The target is an RNase H type-1 domain-containing protein from Phenylobacterium: MSKTTRIWTQSSYHPAFKCGGWAYVRDDASGVSGQAGGDRYTTPVRMALTGLITALKEAPKGAVAIHTDNAEVVRVGAMLAKGLQPQGDEAPEDDLDLWAQLAAALPGRPATFARSGPDPKTPNAFAGAWADLARDKANAKGVFSSAIPKPNLAKVAGL

The starting binder is a nanobody, numbered sequentially along its chain: DVQLVESGGGLVHPGGSLRLSCAASGRTSSIKTMGWFRQAPGKDREFVAAILWSIDTTYYADSVQGRFTISRDNDKNSVYLQMNSLKPEDTAVYYCAAVTRDRTSRRTSFWAYWGRGTQVTVSS

Predicted structure:
């Protein structure tokens, strides 16, 4: 019987430069891990999706509780987790490539979605700070992703 | 600029097949995604299929999934739409579209380049 994996994702976006960052903290049976990454010429939804997809790809099988800063990811993600496809005006019109990747990452796992921002009582504050740093790094250096170092992860609050 | 030319449209009976082609010319090295839209009389132009060139990943509208296949020619900056099990509801003008981003969207405003269209008619 597996422990429920818990994922906190945050994104960051600079509208003037159209650069963004994402970061997650994941707590699972193997312990706490995290990644951050960023991109140029992106959107808030793309950063939120990229971070979540990355966190899920390496997650163990079994139930997952997802906290994300993006309302559309919560709404559509919850439908996808139930095997439903959004229809008509509720279907995403953009980023179909990433929505398909999210949909492929959810089968076979009970998933819950909650919208949350960077609250210092949860891992979201840590993820938010790393998303901001990743946005600025991507603005300077372009697309990237990297693991968050273990010493930094040891300081995550709210686990 | 990029120019797109569709061909292969025509009249076909229900259950039949047709293959559409779209040739891209001009500044084609910047193209990252190509796709197909269609517009039936009295309706808005709607997304049919797309292919991302970097990873050969394909996307389809629900109404055509399993019946239509988008593909590309590695050497010719061309995309194809193989349309099988055609229905009267598939009757439309089919448009090729392209964009310089490695992304895809159902919104017509997302797509930078458009062909002039080719007519597909499915009737008894």
């Amino acid at each position: 019987m597996s422990k429920t994996t818990r994922i906190w994702t945050q994104s960051s976006y600079h509208p003037a430069f159209k650069c963004g960052g994402w970061a997650y903290v994941r707590d699972d049976a193997s312990g706490v891990s995290g990644q951050a990454g960023g991109d140029r010429y992106t959107t808030p939804v793309r950063m939120a999706l990229t971070g979540l997809i990355t966190a899920l790809k390496e997650a163990p099988k079994g139930a997952v509780a997802i906290h994300t800063d993006n309302a559309e990811v919560v709404r559509v993600g919850a439908m996808l987790a139930k095997g439903l496809q959004p229809q008509g005006d509720e279907a995403p019109e953009d980023d179909l490539d990433l929505w398909a990747q999210l949909a492929a990452a959810l089968p076979g796992r009970p998933a819950t979605f909650a919208r949350s921002g960077p609250d210092p009582k949860t891992p979201n504050a840590f993820a938010g700070a790393w998303a901001d740093l990743a946005r600025d790094k991507a603005n300077a250096k372009g697309v990237f992703s990297s693991a968050i170092p273990k010493p930094n992860l040891a300081k995550v609050a709210g686990l | 600029d990029v120019q797109l030319v569709e061909s292969g449209g025509g009249l076909v009976h229900p259950g039949g097949s047709l293959r559409l082609s779209c040739a891209a010319s001009g500044r084609t090295s910047s193209i990252k995604t190509m796709g197909w839209f269609r517009q039936a009389p009295g309706k808005d132009r709607e997304f049919v299929a797309a292919i991302l060139w970097s990873i050969d990943t394909t996307y389809y509208a629900d109404s055509v999934q399993g019946r239509f296949t988008i593909s590309r020619d590695n050497d010719k900056n061309s995309v194809y739409l193989q349309m099988n099990s055609l229905k009267p509801e598939d009757t439309a003008v089919y448009y090729c579209a392209a964009v310089t981003r490695d992304r895809t969207s159902r919104r017509t405003s997302f797509w930078a380049y458009w062909g002039r269209g080719t007519q597909v008619t499915v009737s008894s």

The site centres on an acidic target loop, Glu93 to Asp95, and the helix carrying Leu96, Asp97, Ala100 and Gln101, with Tyr41 and Arg46 alongside. The nanobody's CDR3 runs along the loop, while CDR2 faces the helix. All structures and effects described here are computed predictions, untested by experiment.

## Variant 1: Arg103Val

In CDR3, Arg103 hydrogen-bonds to the target's Tyr41 backbone and packs against its Arg46, despite their like charges. With valine, predicted affinity decreases, and no reliable binding mode emerges. Losing the long side chain's contacts may outweigh any relief from repulsion.

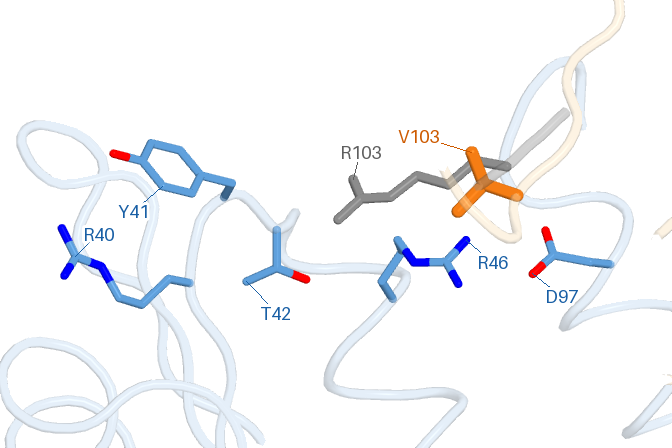
Arg103Val near target Tyr41 and Arg46, with the old side chain gray, the new one orange and target residues blue. The close-ups each come from a single predicted structure, whose polar contacts are dashed; the text counts only contacts that most of the models share.

## Variant 2: Tyr59Leu/Arg106Tyr/Phe110Val

CDR2's Tyr59 rests on target Leu96, Asp97 and Ala100. In CDR3, Arg106 hydrogen-bonds to the target backbone at Pro92 and Glu93 and packs against Glu93 and Leu96, while Phe110 has no stable contact. Predicted affinity decreases. The docking is uncertain, and no mutation can be singled out.

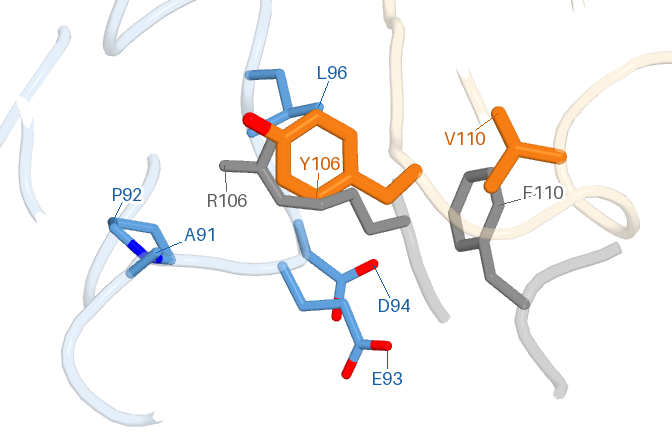
Arg106Tyr and Phe110Val with target Pro92, Glu93, Asp94 and Leu96.

## Variant 3: Thr57Phe

Thr57, in CDR2, makes no consistent contact with the target. Phenylalanine increases predicted affinity, making this the current lead. The ring reaches target Asp97 and Ala100, probably covering helix surface that threonine leaves open. That appears to offset two lost contacts: framework Phe47 with target Leu96, and Tyr59 with target Asp97.

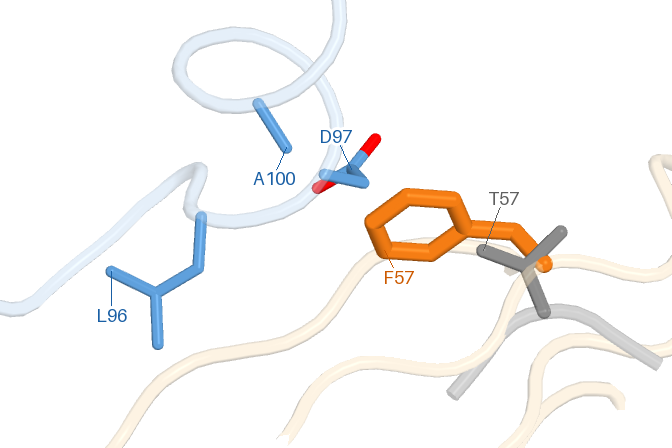
Thr57Phe beside target Leu96, Asp97 and Ala100.

## Variant 4: Tyr59Phe

This mutation removes the hydroxyl from a ring lying on target Leu96 and Ala100. Predicted affinity increases again, and Phe59 is carried forward. It keeps both contacts, and the nonpolar patch may prefer a ring without a polar tip.

The neighbours also adjust. Binder Ile55 and Phe57 reach target Ala100 and Ala103, respectively, and the Thr58 backbone hydrogen-bonds to target Gln85. Meanwhile Phe57 leaves target Asp97, and Arg106 leaves target Leu96.

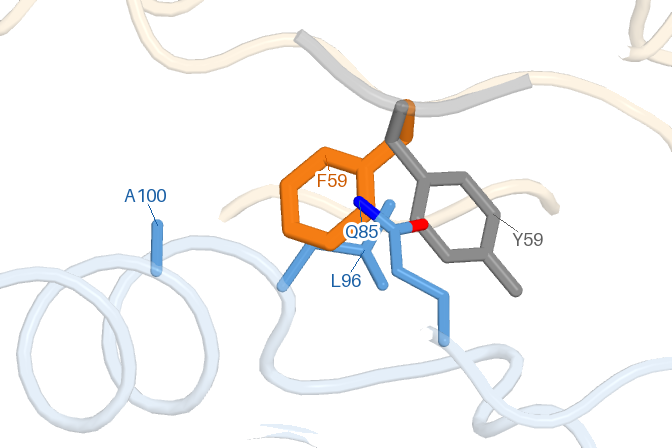
Tyr59Phe near target Gln85, Leu96 and Ala100, with the old binder laid onto the new pose.

## Variant 5: Arg103Gly

Arg103 still contacts target Tyr41 and Arg46. Removing its side chain decreases predicted affinity. Glycine only grazes target Arg46 and Asp97, and the newly gained CDR2 contacts disappear, although Arg106 returns to target Leu96. With the rest of CDR3 unchanged, the arginine may help hold the binder in position.

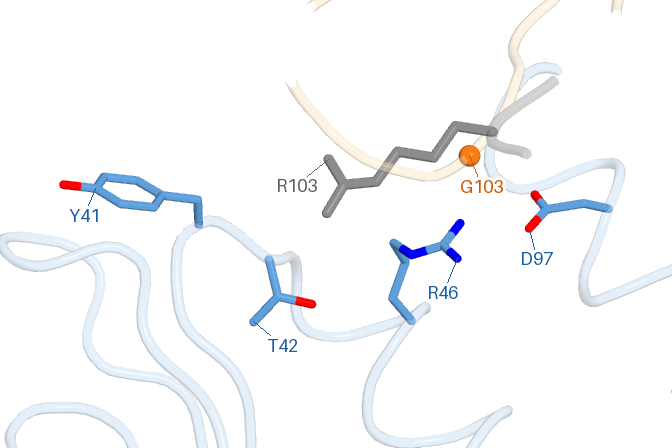
Arg103Gly with target Tyr41, Arg46 and Asp97.

## Variant 6: Phe57Glu/Ser105Ala/Phe110Trp

Phe57 lies on target Ala100 and Ala103. In CDR3, Ser105 hydrogen-bonds to the target's Glu93 backbone and to Asp94, which Phe110 just brushes. Predicted affinity decreases sharply, leaving no dependable model of the complex. Adding negative charge near an acidic site and removing the serine hydroxyl are both plausible causes.

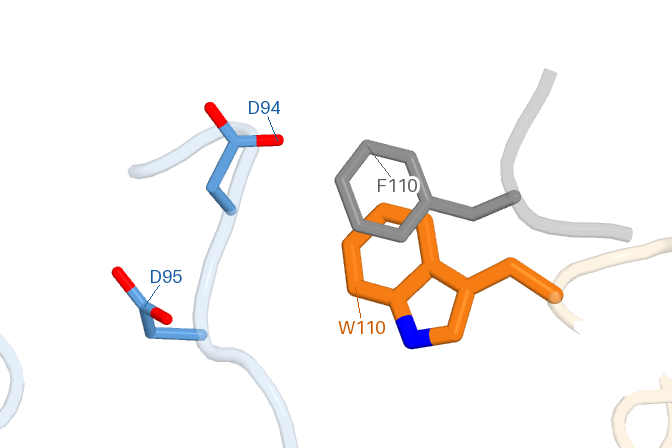
Phe110Trp near target Asp94 and Asp95, with the variant laid onto the earlier design's pose.

## Variant 7: Ser105Asp

Here only Ser105 changes, at its hydrogen-bonded position against target Glu93 and Asp94. The result is a large decrease in predicted affinity, with no convincing placement of the binder. Aspartate probably fails twice over: it cannot donate a side-chain hydrogen bond, and it brings negative charge to an acidic loop.

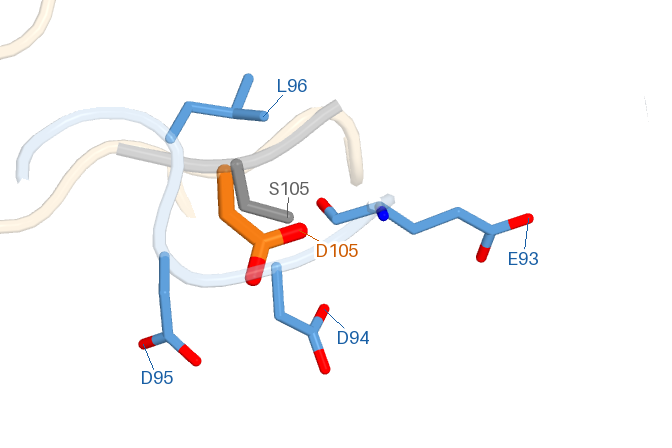
Ser105Asp beside target Glu93, Asp94 and Asp95.

## Variant 8: Arg103Gly/Thr104Val/Arg106Ile

Arg103 contacts target Tyr41 and Arg46, and Arg106 contacts target Pro92 and Glu93. Between them, Thr104 packs on target Leu96 and uses its backbone to hydrogen-bond with Asp95, Leu96 and Asp97. Predicted affinity increases, and all three mutations enter the current lead.

The binder shifts. Val104 preserves threonine's contacts, while Ile106 keeps the backbone pairing and packing with target Glu93 but loses the Pro92 bond. Gly103 makes little contact. Phe57 gains target Leu96 and Asp97, as CDR2 gives up the contacts added in variant 4.

Because Arg103Gly alone lowers predicted affinity, the gain presumably depends on one or both of its partners. Their branched, nonpolar side chains may favor an extended backbone that fits along the target loop.

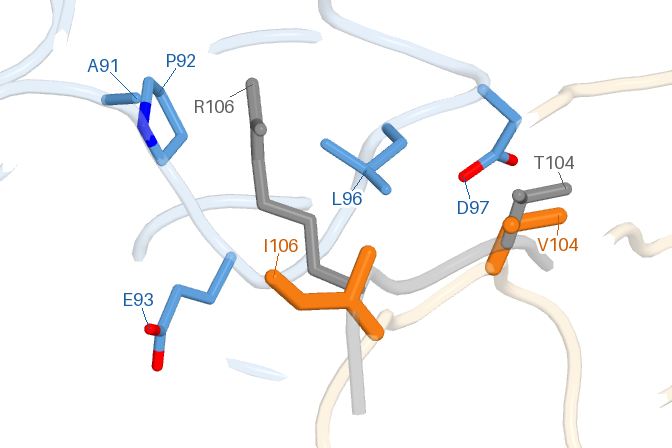
Thr104Val and Arg106Ile with target Glu93, Leu96 and Asp97.

## Variant 9: Arg101Leu

CDR3's Arg101 packs against target Tyr41. With leucine, predicted affinity is essentially unchanged, and the lead keeps arginine. Leucine scarcely reaches the tyrosine, suggesting that this contact contributes little.

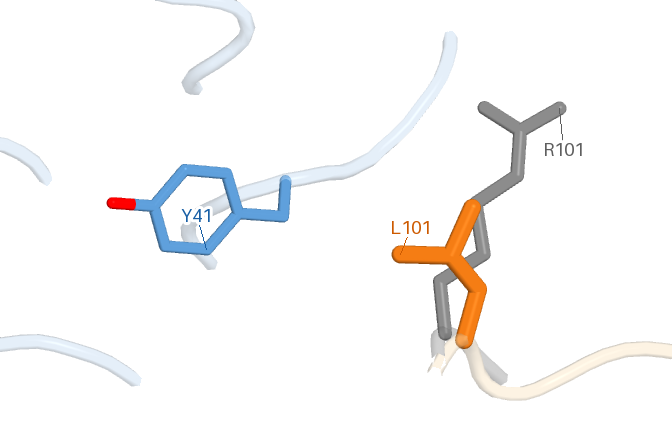
Arg101Leu beside target Tyr41.

## Variant 10: Phe57Tyr

Phe57 now spans target Leu96, Asp97 and Ala100. Adding a hydroxyl decreases predicted affinity. Tyrosine retains only Asp97, which binder Val104 now also packs against. The polar tip probably keeps the ring from settling onto the nonpolar patch.

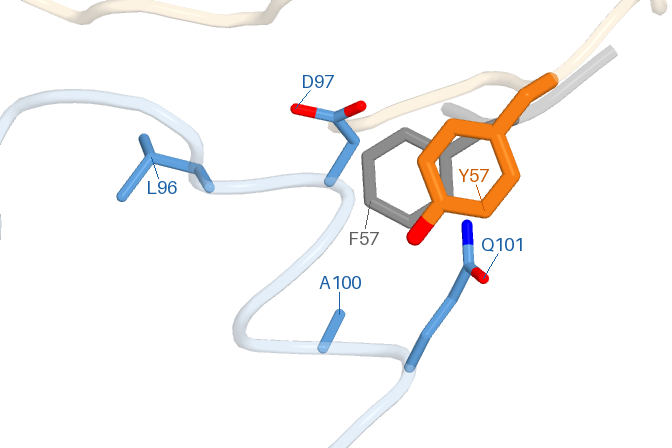
Phe57Tyr with target Leu96, Asp97, Ala100 and Gln101.

## Variant 11: Leu52His

Leu52, in CDR2, leans on target Asp97. Histidine leaves predicted affinity about level, so leucine stays. His52 has only marginal contact, while binder Asp102 forms a salt bridge with target Arg46 but also approaches the like-charged Asp97. These effects may cancel.

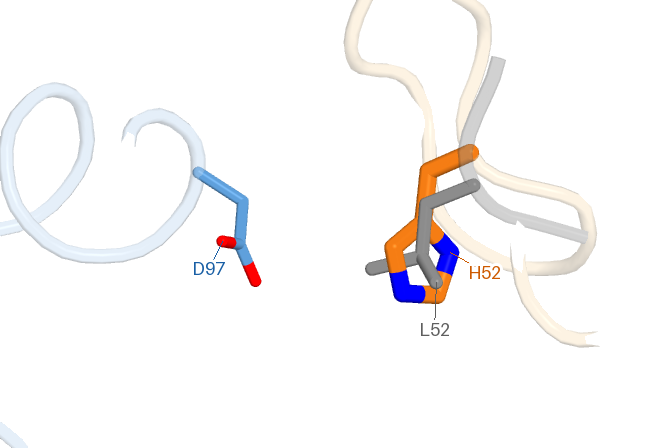
Leu52His beside target Asp97.

## Variant 12: Ser105Asn

Ser105 still hydrogen-bonds to both target Asp94 and the Glu93 backbone. Asparagine produces a steep decrease in predicted affinity. It holds Asp94 but loses Glu93, and binder Arg107 loses its salt bridge to target Asp94. Binder Arg101 instead pairs with target Asp94 and Asp95, close to the like-charged Arg46. Since a neutral replacement also fares badly, serine's size and hydroxyl geometry probably matter.

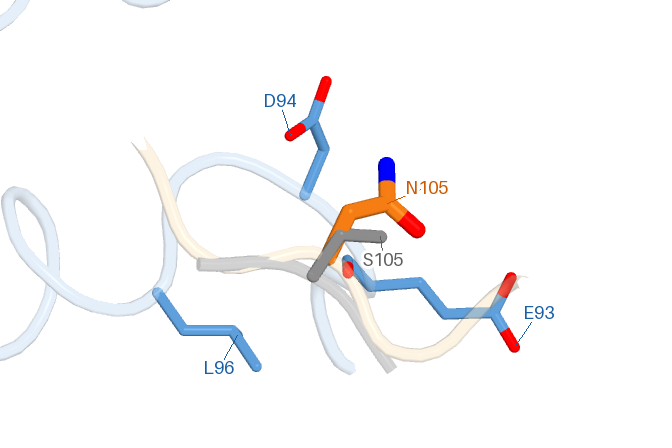
Ser105Asn with target Glu93, Asp94 and Leu96.

## Variant 13: Phe57Ile/Gly103Tyr/Arg107Gly

Phe57 covers the target helix, and Gly103 sits lightly against target Arg46 and Asp97. CDR3's Arg107 packs on target Glu93 and forms a salt bridge with Asp94. Predicted affinity decreases greatly, and the binding mode is unresolved. The lost ring, added bulk and lost charge could each contribute.

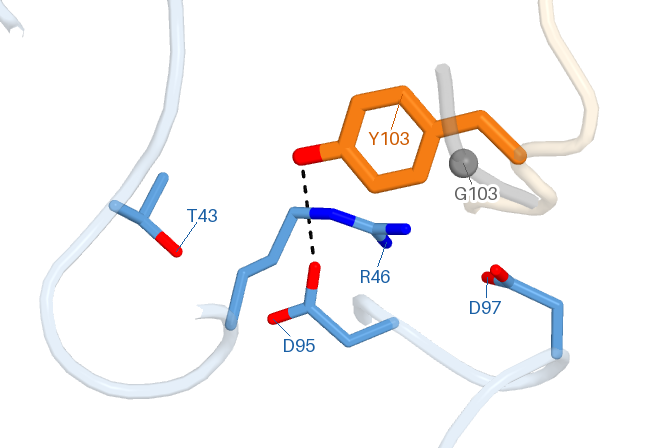
Gly103Tyr near target Arg46, Asp95 and Asp97.

## Variant 14: Phe59Leu/Asp102Asn/Ser105Val

Phe59 packs on target Leu96, Asp102 skims target Arg46, and Ser105 bonds to the acidic loop. A marked decrease in predicted affinity follows, without a trustworthy pose. Losing the serine hydroxyl is a likely factor, given the single mutations there, but it is not isolated here.

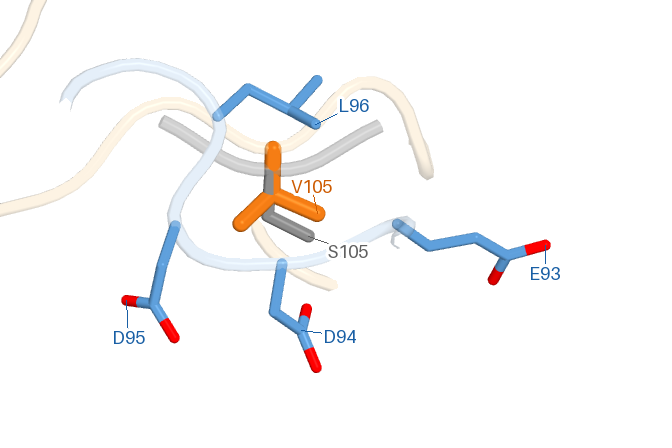
Ser105Val beside target Glu93, Asp94 and Asp95.

## Variant 15: Leu52Ile/Val104Tyr/Arg107Lys

Leu52 touches target Asp97, Val104 lies against target Leu96 amid backbone hydrogen bonds, and Arg107 engages target Glu93 and Asp94. Predicted affinity decreases substantially, and the binder cannot be placed with confidence. Tyrosine may be too large for so close an approach, though the two conservative mutations could also matter.

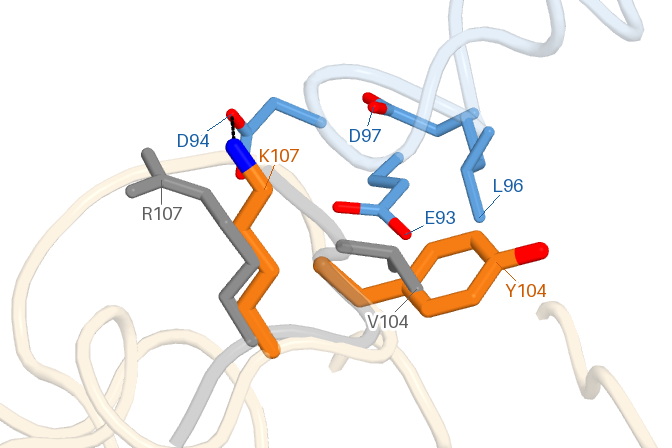
Val104Tyr and Arg107Lys with target Glu93, Asp94, Leu96 and Asp97.

## Variant 16: Phe57Tyr/Val104Ser/Ile106Gly

Phe57 and Val104 both pack on target Leu96, while Ile106 lies along target Glu93. Predicted affinity decreases steeply, with no well-defined complex. Phe57Tyr is already unfavorable alone, and the smaller CDR3 residues may further reduce packing and loosen the loop.

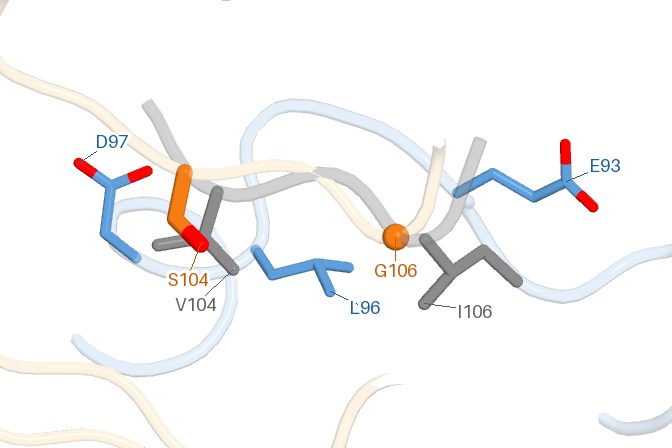
Val104Ser and Ile106Gly near target Glu93, Leu96 and Asp97.

## What the target favors

The best design is variant 8, carrying Thr57Phe/Tyr59Phe/Arg103Gly/Thr104Val/Arg106Ile. Its interface is confidently modelled, and its predicted affinity is far above the starting nanobody's.

Its sequence is: DVQLVESGGGLVHPGGSLRLSCAASGRTSSIKTMGWFRQAPGKDREFVAAILWSIDFTFYADSVQGRFTISRDNDKNSVYLQMNSLKPEDTAVYYCAAVTRDGVSIRTSFWAYWGRGTQVTVSS

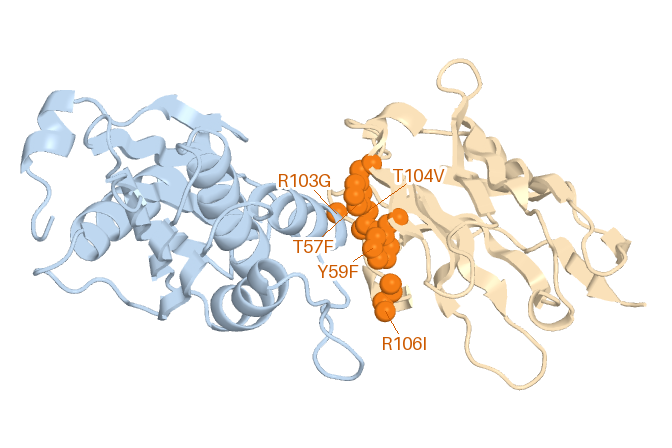
The final complex, with the target pale blue, the binder pale orange and side chains that differ from the start as orange spheres.

The predictions favor a CDR3 that pairs its backbone with the target from Glu93 to Asp97. Binder position 105 is the clearest constraint: serine bonds to both target Glu93 and Asp94, and every variant replacing it fares much worse. Compact, nonpolar Val104 and Ile106 suit the flanking positions, although their benefit appears only in combination, together with Gly103. Arg107 supplies a positive partner for target Asp94.

On the helix, the predictions favor phenylalanine over tyrosine at binder positions 57 and 59, covering the patch around target Leu96 and Ala100. Positions 52 and 101 each tolerate the substitution tried. The changes to avoid are replacing Ser105, especially with an acid, adding hydroxyls to the CDR2 rings, and shortening Arg103 on its own. Bulk at 104 and loss of Arg107 also look risky, though neither is tested alone.